# Fitting a minibinder to the mixed surface of UPF0303 protein R02983

The site on UPF0303 protein R02983 posed a problem of mixed chemistry: aromatic rings and leucines lay among glutamines, charged side chains and accessible backbone. A binder had to cover the greasy parts without stripping water from polar groups and leaving them unpaired.

Target sequence: MNIDNDLRRIALQEQQLQFERFDLDTAWKLGATLRRMAGERKLGCVIDITLYSMQVFYAALDGATPDNPNWVRRKRNTVFRLFKSSYATGLSLLKQQTNLQAKLGLPDAEFAAHGGSFPIVVKGTGCIGAVTVSGLPQREDHNLVVEALAELLGADHDALKLES

Starting minibinder, 90 residues: GLSAAEANKKQLELLAALDASIKAFVAFAKKYGDLDDPEKWDRLWDQFSADLVAANQNRKRYGHKFTEAVKKKFDDAFEKIVRLLNEVEF

Structures and binding changes alike were computer predictions, with nothing measured at the bench.

In the starting model, the binder's second and third helices lay against target Leu94 and Gln97, a loop met target Asp67 and Trp71, and the C-terminal tail ran along target Ser134 through Gln138. Each round made replacements in the parent sequence, meaning the best binder up to that point, and was judged against it.

## The C-terminal tail and the helices behind it

In round 1, on the matter of Phe48→Leu/Phe90→Ile, predicted binding suffered badly. Phe48 in helix 2 had only grazed target Leu94, whereas the terminal Phe90 had nestled against target Trp71, His114 and Gln138, its backbone hydrogen-bonded to target Lys75 and Ser134. The variant could not be placed reliably. Losing the terminal ring seemed the likelier cause, though this pair did not isolate it.

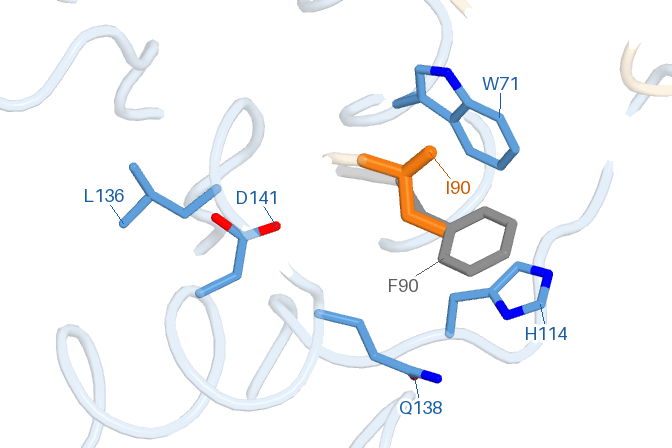
Phe90→Ile near target Trp71, His114 and Gln138, with the old side chain gray, the new one orange and target residues blue. Each close-up shows one of several predicted models, with close polar atoms joined by dashes; the text counts only contacts that most of the models share.

With Asn56→Thr/Asn86→Thr installed in round 2, the design was predicted to be an equivalent binder. Thr56 still touched target Gln97 but lost the hydrogen bond. In helix 3, Asn86 had hydrogen-bonded to target Tyr87 and Gln138, while Thr86 paired with that glutamine backbone to backbone and stayed against target Arg139. Apparently neither binder amide was indispensable.

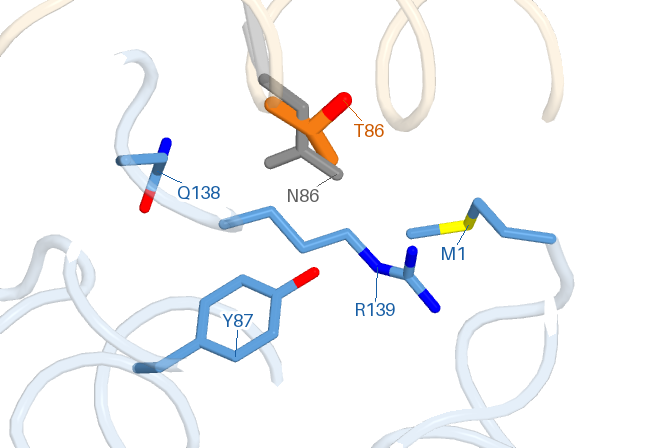
Asn86→Thr beside target Tyr87, Gln138 and Arg139.

The Glu79→Ser/Asn86→His change in round 3 hurt computed binding severely. Glu79 had scarcely reached target Asn2, so suspicion fell on the more engaged position 86, where a ring may not have fitted the space that accepted asparagine and threonine. No dependable pose emerged to check that idea.

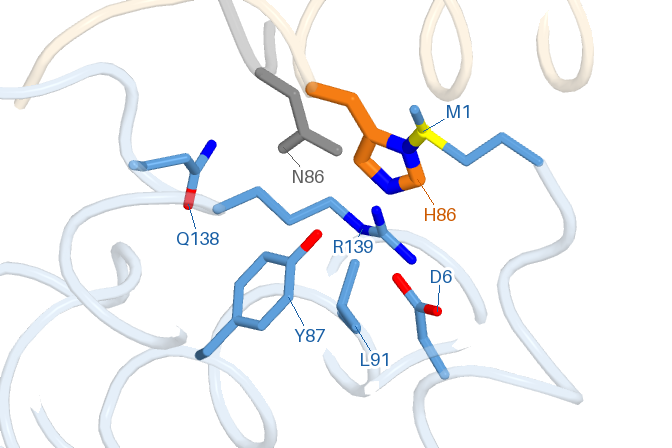
Asn86→His among target Met1, Tyr87, Gln138 and Arg139.

In round 4's Glu89→Gly variant, the binder's modelled hold on the target was weaker. Glu89 had rested along target Gly135, Leu136 and Pro137, but glycine merely brushed target Arg139. The binder shifted, picking up contacts elsewhere while losing others, including the salt bridge from its Asp34 to target Arg74. Glycine probably removed packing surface and loosened the tail.

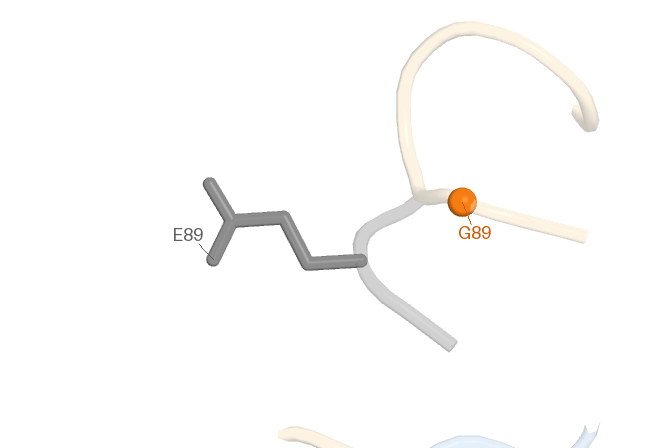
Glu89→Gly, with the old binder laid onto the new pose and no target residue near enough to draw.

As for Leu85→Gln in round 5, predicted binding declined. Leu85 in helix 3 had made a hydrophobic contact with target Leu94. Glutamine gave that up and only skimmed target His114 and Gln138, suggesting that a polar amide was a poor partner for the leucine.

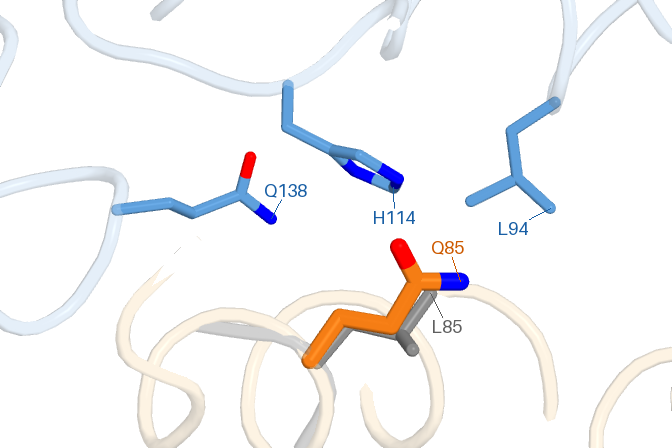
Leu85→Gln with target Leu94, His114 and Gln138.

Carrying Val88→Met, the round 6 design was computed to be a far inferior binder. Both residues made the same main-chain hydrogen bond with target Gln138, so the contacts did not explain the drop. Beta-branched valine favors an extended backbone and might have helped shape the tail.

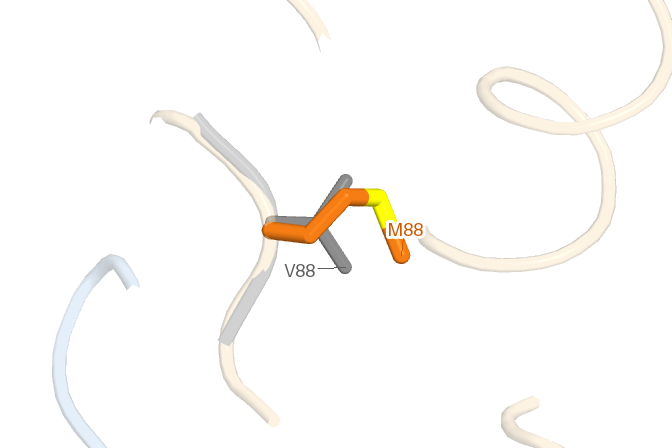
Val88→Met, with no target residue close enough to be drawn.

Round 7's Phe90→Thr change did great harm to predicted binding, leaving no trustworthy pose. Here the terminal position was tested alone. Threonine still had the backbone atoms that had bonded to target Lys75 and Ser134, so the missing ingredient was probably the broad ring against target Trp71 and His114.

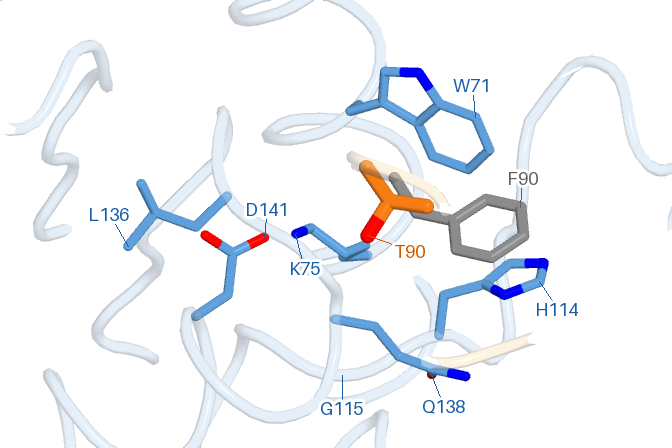
Phe90→Thr amid target Trp71, Lys75, His114 and Gln138.

In the Asn56→Leu/Phe90→Asp variant of round 8, the expected hold was much weaker, and the binder again lacked a reliable placement. Leucine could not reproduce the side-chain hydrogen bond to target Gln97, and aspartate offered a small, charged group to an aromatic patch. Round 7 suggested that losing the ring could have been enough.

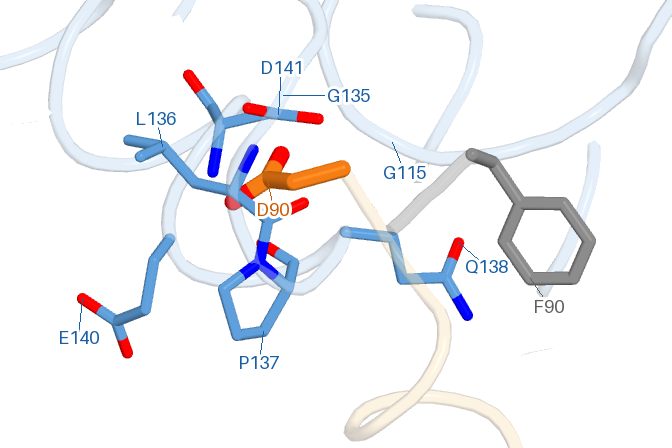
Phe90→Asp, with the variant laid onto the earlier pose, near target Leu136, Gln138 and Asp141.

## Around target Leu94 and Gln138

When it came to Phe48→Tyr in round 9, computed binding was essentially unaffected. Either ring lightly touched target Leu94. Elsewhere, binder Trp45 gained a hydrogen bond to target Asp108, while binder Asn56 lost its bond to target Gln97 and binder Asp34 its packing against target Trp71, perhaps an even trade.

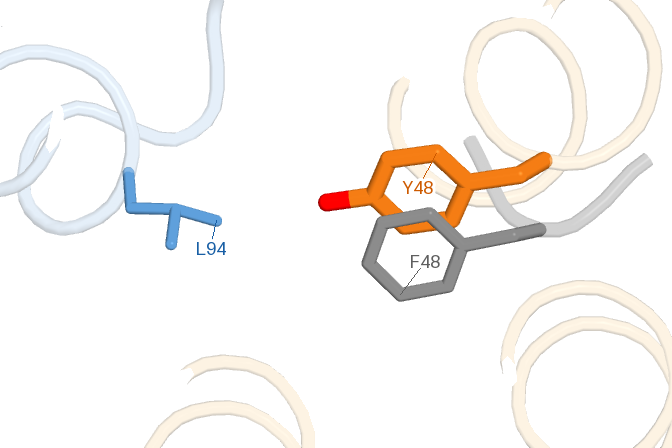
Phe48→Tyr next to target Leu94.

With Leu52→Val/Leu85→Phe in place, round 10 gave a much poorer predicted binder. Val52 in helix 2 kept the contact with target Gln97, and Phe85 reached target His114 as well as Leu94, but binder Asn86 lost its hydrogen bond to target Tyr87. The larger ring may have displaced the end of helix 3, although the shorter valine could also have contributed.

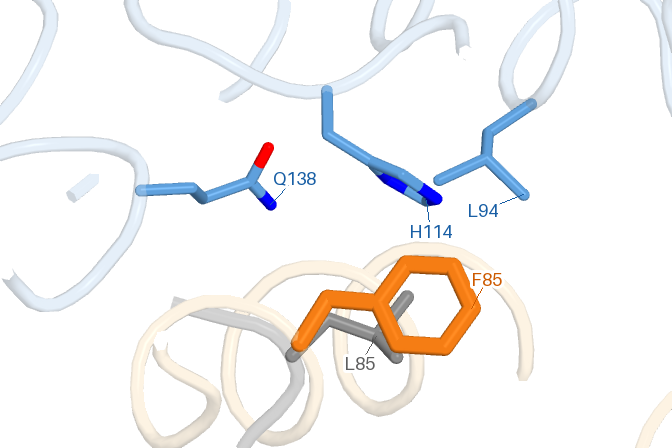
Leu85→Phe with target Leu94, His114 and Gln138.

The Asn86→Glu/Glu87→Tyr change in round 11 hurt modelled binding. Glu86 exchanged asparagine's hydrogen bonds for backbone bonds to target Gln138 and Arg139, a salt bridge with that arginine and contact with target Met1. Position 87 hardly touched target Pro137 before or after. The salt bridge may not have repaid the cost of partly burying a charge, but neither replacement was tested alone.

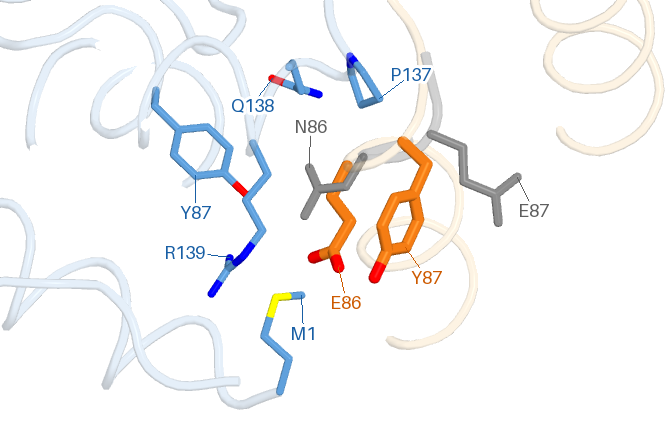
Asn86→Glu/Glu87→Tyr near target Tyr87, Pro137, Gln138 and Arg139.

In round 12's Glu89→Tyr/Phe90→Asp variant, the predicted grip was weaker. The binder adopted a different pose, with Tyr89 against target Met1 and Arg139 and Asp90 just reaching target Met1 and Ser164. Both residues had left their former partners, consistent with Phe90 having anchored the tail. The starting design remained the parent sequence.

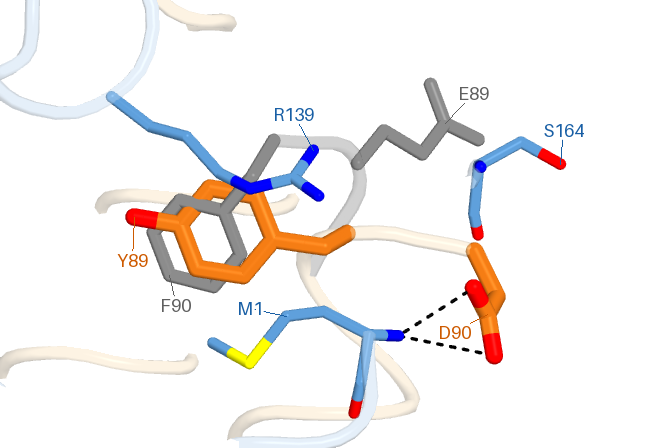
Glu89→Tyr/Phe90→Asp, with the old binder laid onto the new pose, near target Met1, Arg139 and Ser164.

## The patches at target Asp67 and Gln97

On the matter of Gly33→Asn/Phe78→Val in round 13, predicted binding improved greatly. In the binder's loop, Gly33 had barely met target Asp67, whereas Asn33 lay against it and hydrogen-bonded to it. In helix 3, Phe78 had contacted target Ile3, Leu94 and Lys95, and the smaller valine settled on target Leu94 and Gln97.

Other contacts rearranged too. Binder Asp34 traded its salt bridge with target Arg74 for a hydrogen bond to target Trp71, and binder Trp45 bonded to target Asp108. A donor for the aspartate, a closer helix fit or both could have explained the gain. This variant became the parent sequence.

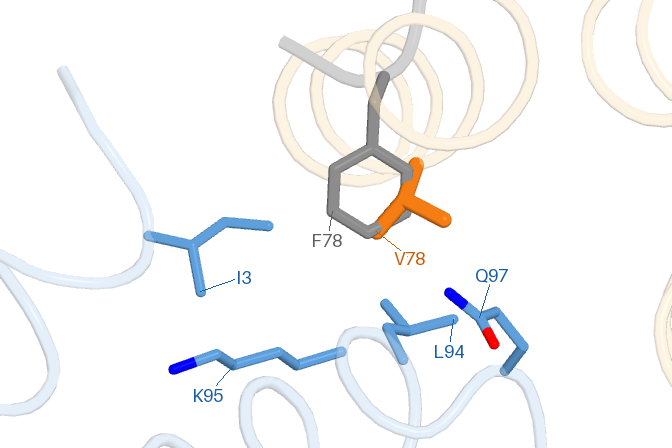
Phe78→Val among target Ile3, Leu94, Lys95 and Gln97.

With Asp34→Ser installed in round 14, the design was expected to bind about equally well. Asp34 had contacted target Trp71 but sat near the like charge of target Asp67. Serine removed that repulsion and hydrogen-bonded to the aspartate, yet gave up the tryptophan, and binder Asn33 lost its own bond. These effects may have cancelled, and serine was not kept.

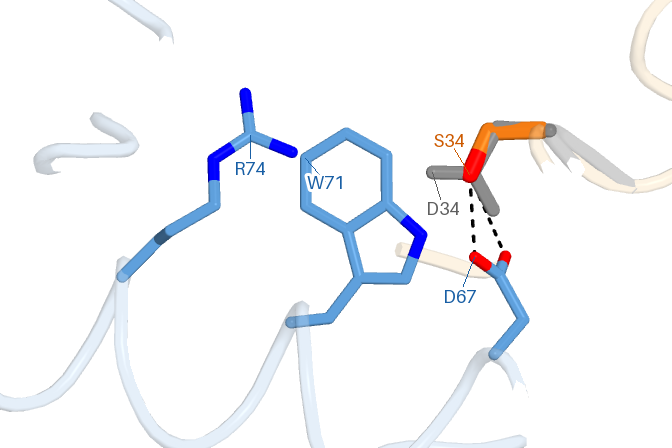
Asp34→Ser beside target Asp67, Trp71 and Arg74.

The Asn56→Gly change in round 15 helped computed binding and was carried forward. Asn56 had pressed against target Gln97 and bonded to its backbone. Glycine barely reached that residue, and binder Val78 lost touch with it too. The contacts therefore did not explain the gain, though removing the side chain may have relieved crowding.

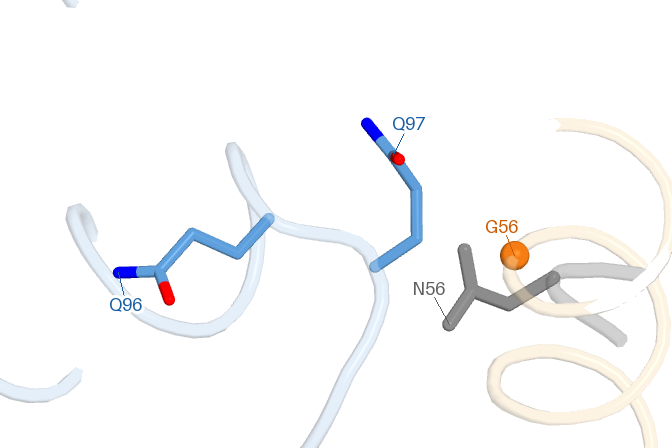
Asn56→Gly beside target Gln96 and Gln97.

In round 16's Phe74→Asn variant, the binder's modelled hold was stronger. Phe74 in helix 3 had simply leaned on target Gln97, while asparagine hydrogen-bonded to it, plausibly a better match for a polar amide. Binder Val78 regained contact with that glutamine, and binder Val53 met target Ala102. Asn74 joined the parent sequence.

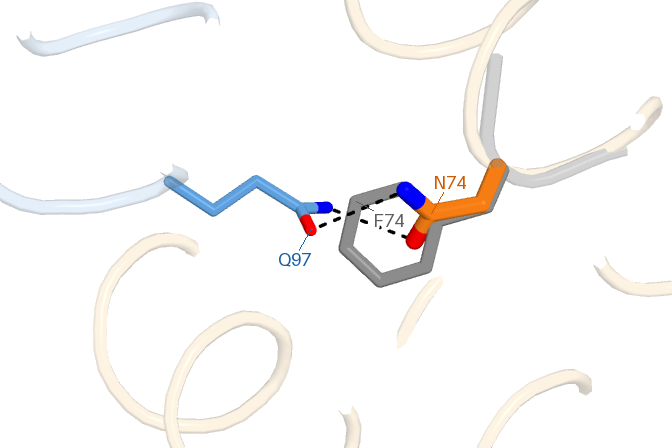
Phe74→Asn facing target Gln97.

## Beside target Pro137 and His114

As for Ala54→Lys/Glu89→Lys in round 17, predicted binding hardly moved, and the parent sequence stood. Position 54 in helix 2 had no lasting target contact either way. Lys89 lay along target Gly135, Leu136 and Pro137 just as glutamate had. Read alongside round 4, this suggested that the side chain's methylene groups mattered more than its charge.

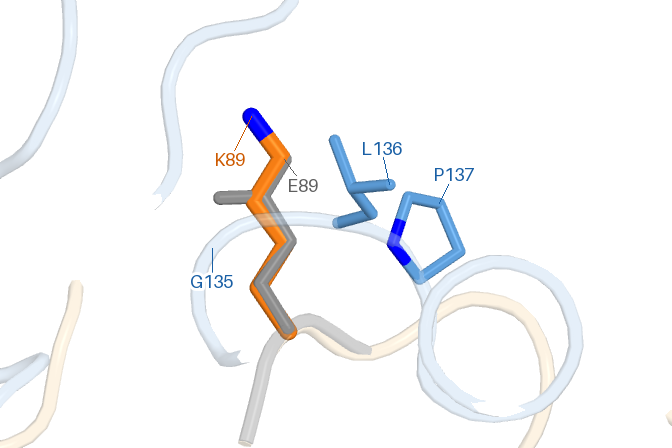
Glu89→Lys along target Gly135, Leu136 and Pro137.

With Asp34→Ser/Trp45→Tyr installed, round 18 yielded an equivalent predicted binder, and neither replacement was kept. In helix 2, Tyr45 preserved tryptophan's packing against target His114 and hydrogen-bonded to that histidine instead of target Asp108. Ser34 again bonded to target Asp67 while binder Asn33 let go, so the pair seemed mainly to swap one set of bonds for another.

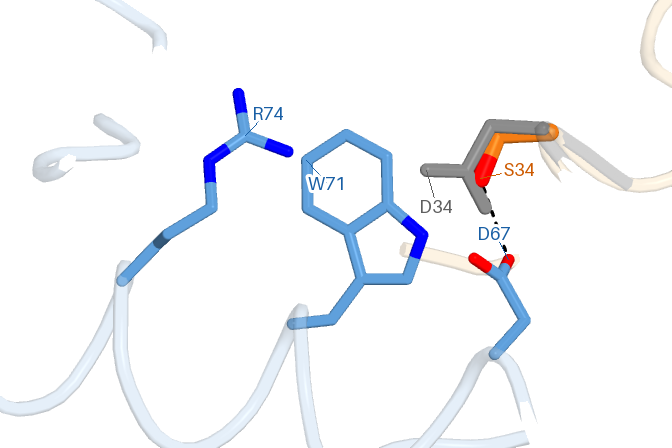
Asp34→Ser with target Asp67, Trp71 and Arg74.

## What the site asked of a binder

The best design came from round 16 and carried Gly33→Asn/Asn56→Gly/Phe74→Asn/Phe78→Val. It was predicted to bind far better than the start.

Final sequence: GLSAAEANKKQLELLAALDASIKAFVAFAKKYNDLDDPEKWDRLWDQFSADLVAAGQNRKRYGHKFTEAVKKKNDDAVEKIVRLLNEVEF

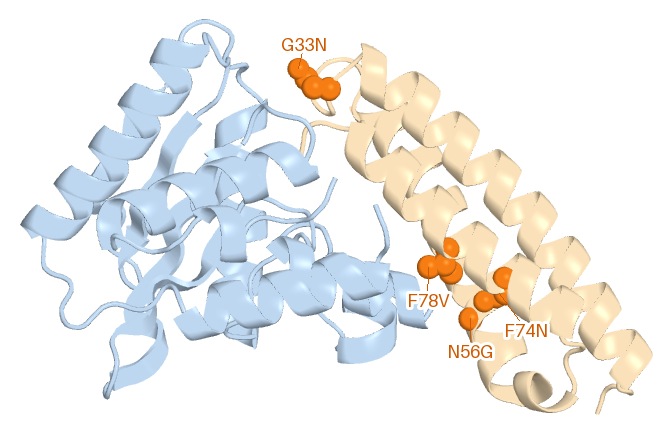
The whole final complex, with the target pale blue, the binder pale orange and side chains that differ from the start as orange spheres.

The predictions favored a binder anchored through its C-terminal end: aromatic Phe90 against target Trp71 and His114, valine at 88, and leucine at 85 against target Leu94. Binder position 89 accepted a long side chain of either charge, while 86 suited a compact polar one, asparagine or threonine. Around target Gln97, the models preferred glycine at binder position 56 and a hydrogen-bonding amide at 74. They also favored Asn33 facing target Asp67 and the compact Val78, though only tested as a pair. Binder positions 34, 45 and 48 allowed some latitude, taking serine at the first and tyrosine at the others.

The predictions argued against losing the terminal ring, and against glycine at binder position 89, methionine at 88 or glutamine at 85. Phenylalanine at 85 and histidine or glutamate at 86 also fared poorly, albeit alongside other replacements. Extra bulk or a new salt bridge was no guarantee of better computed binding.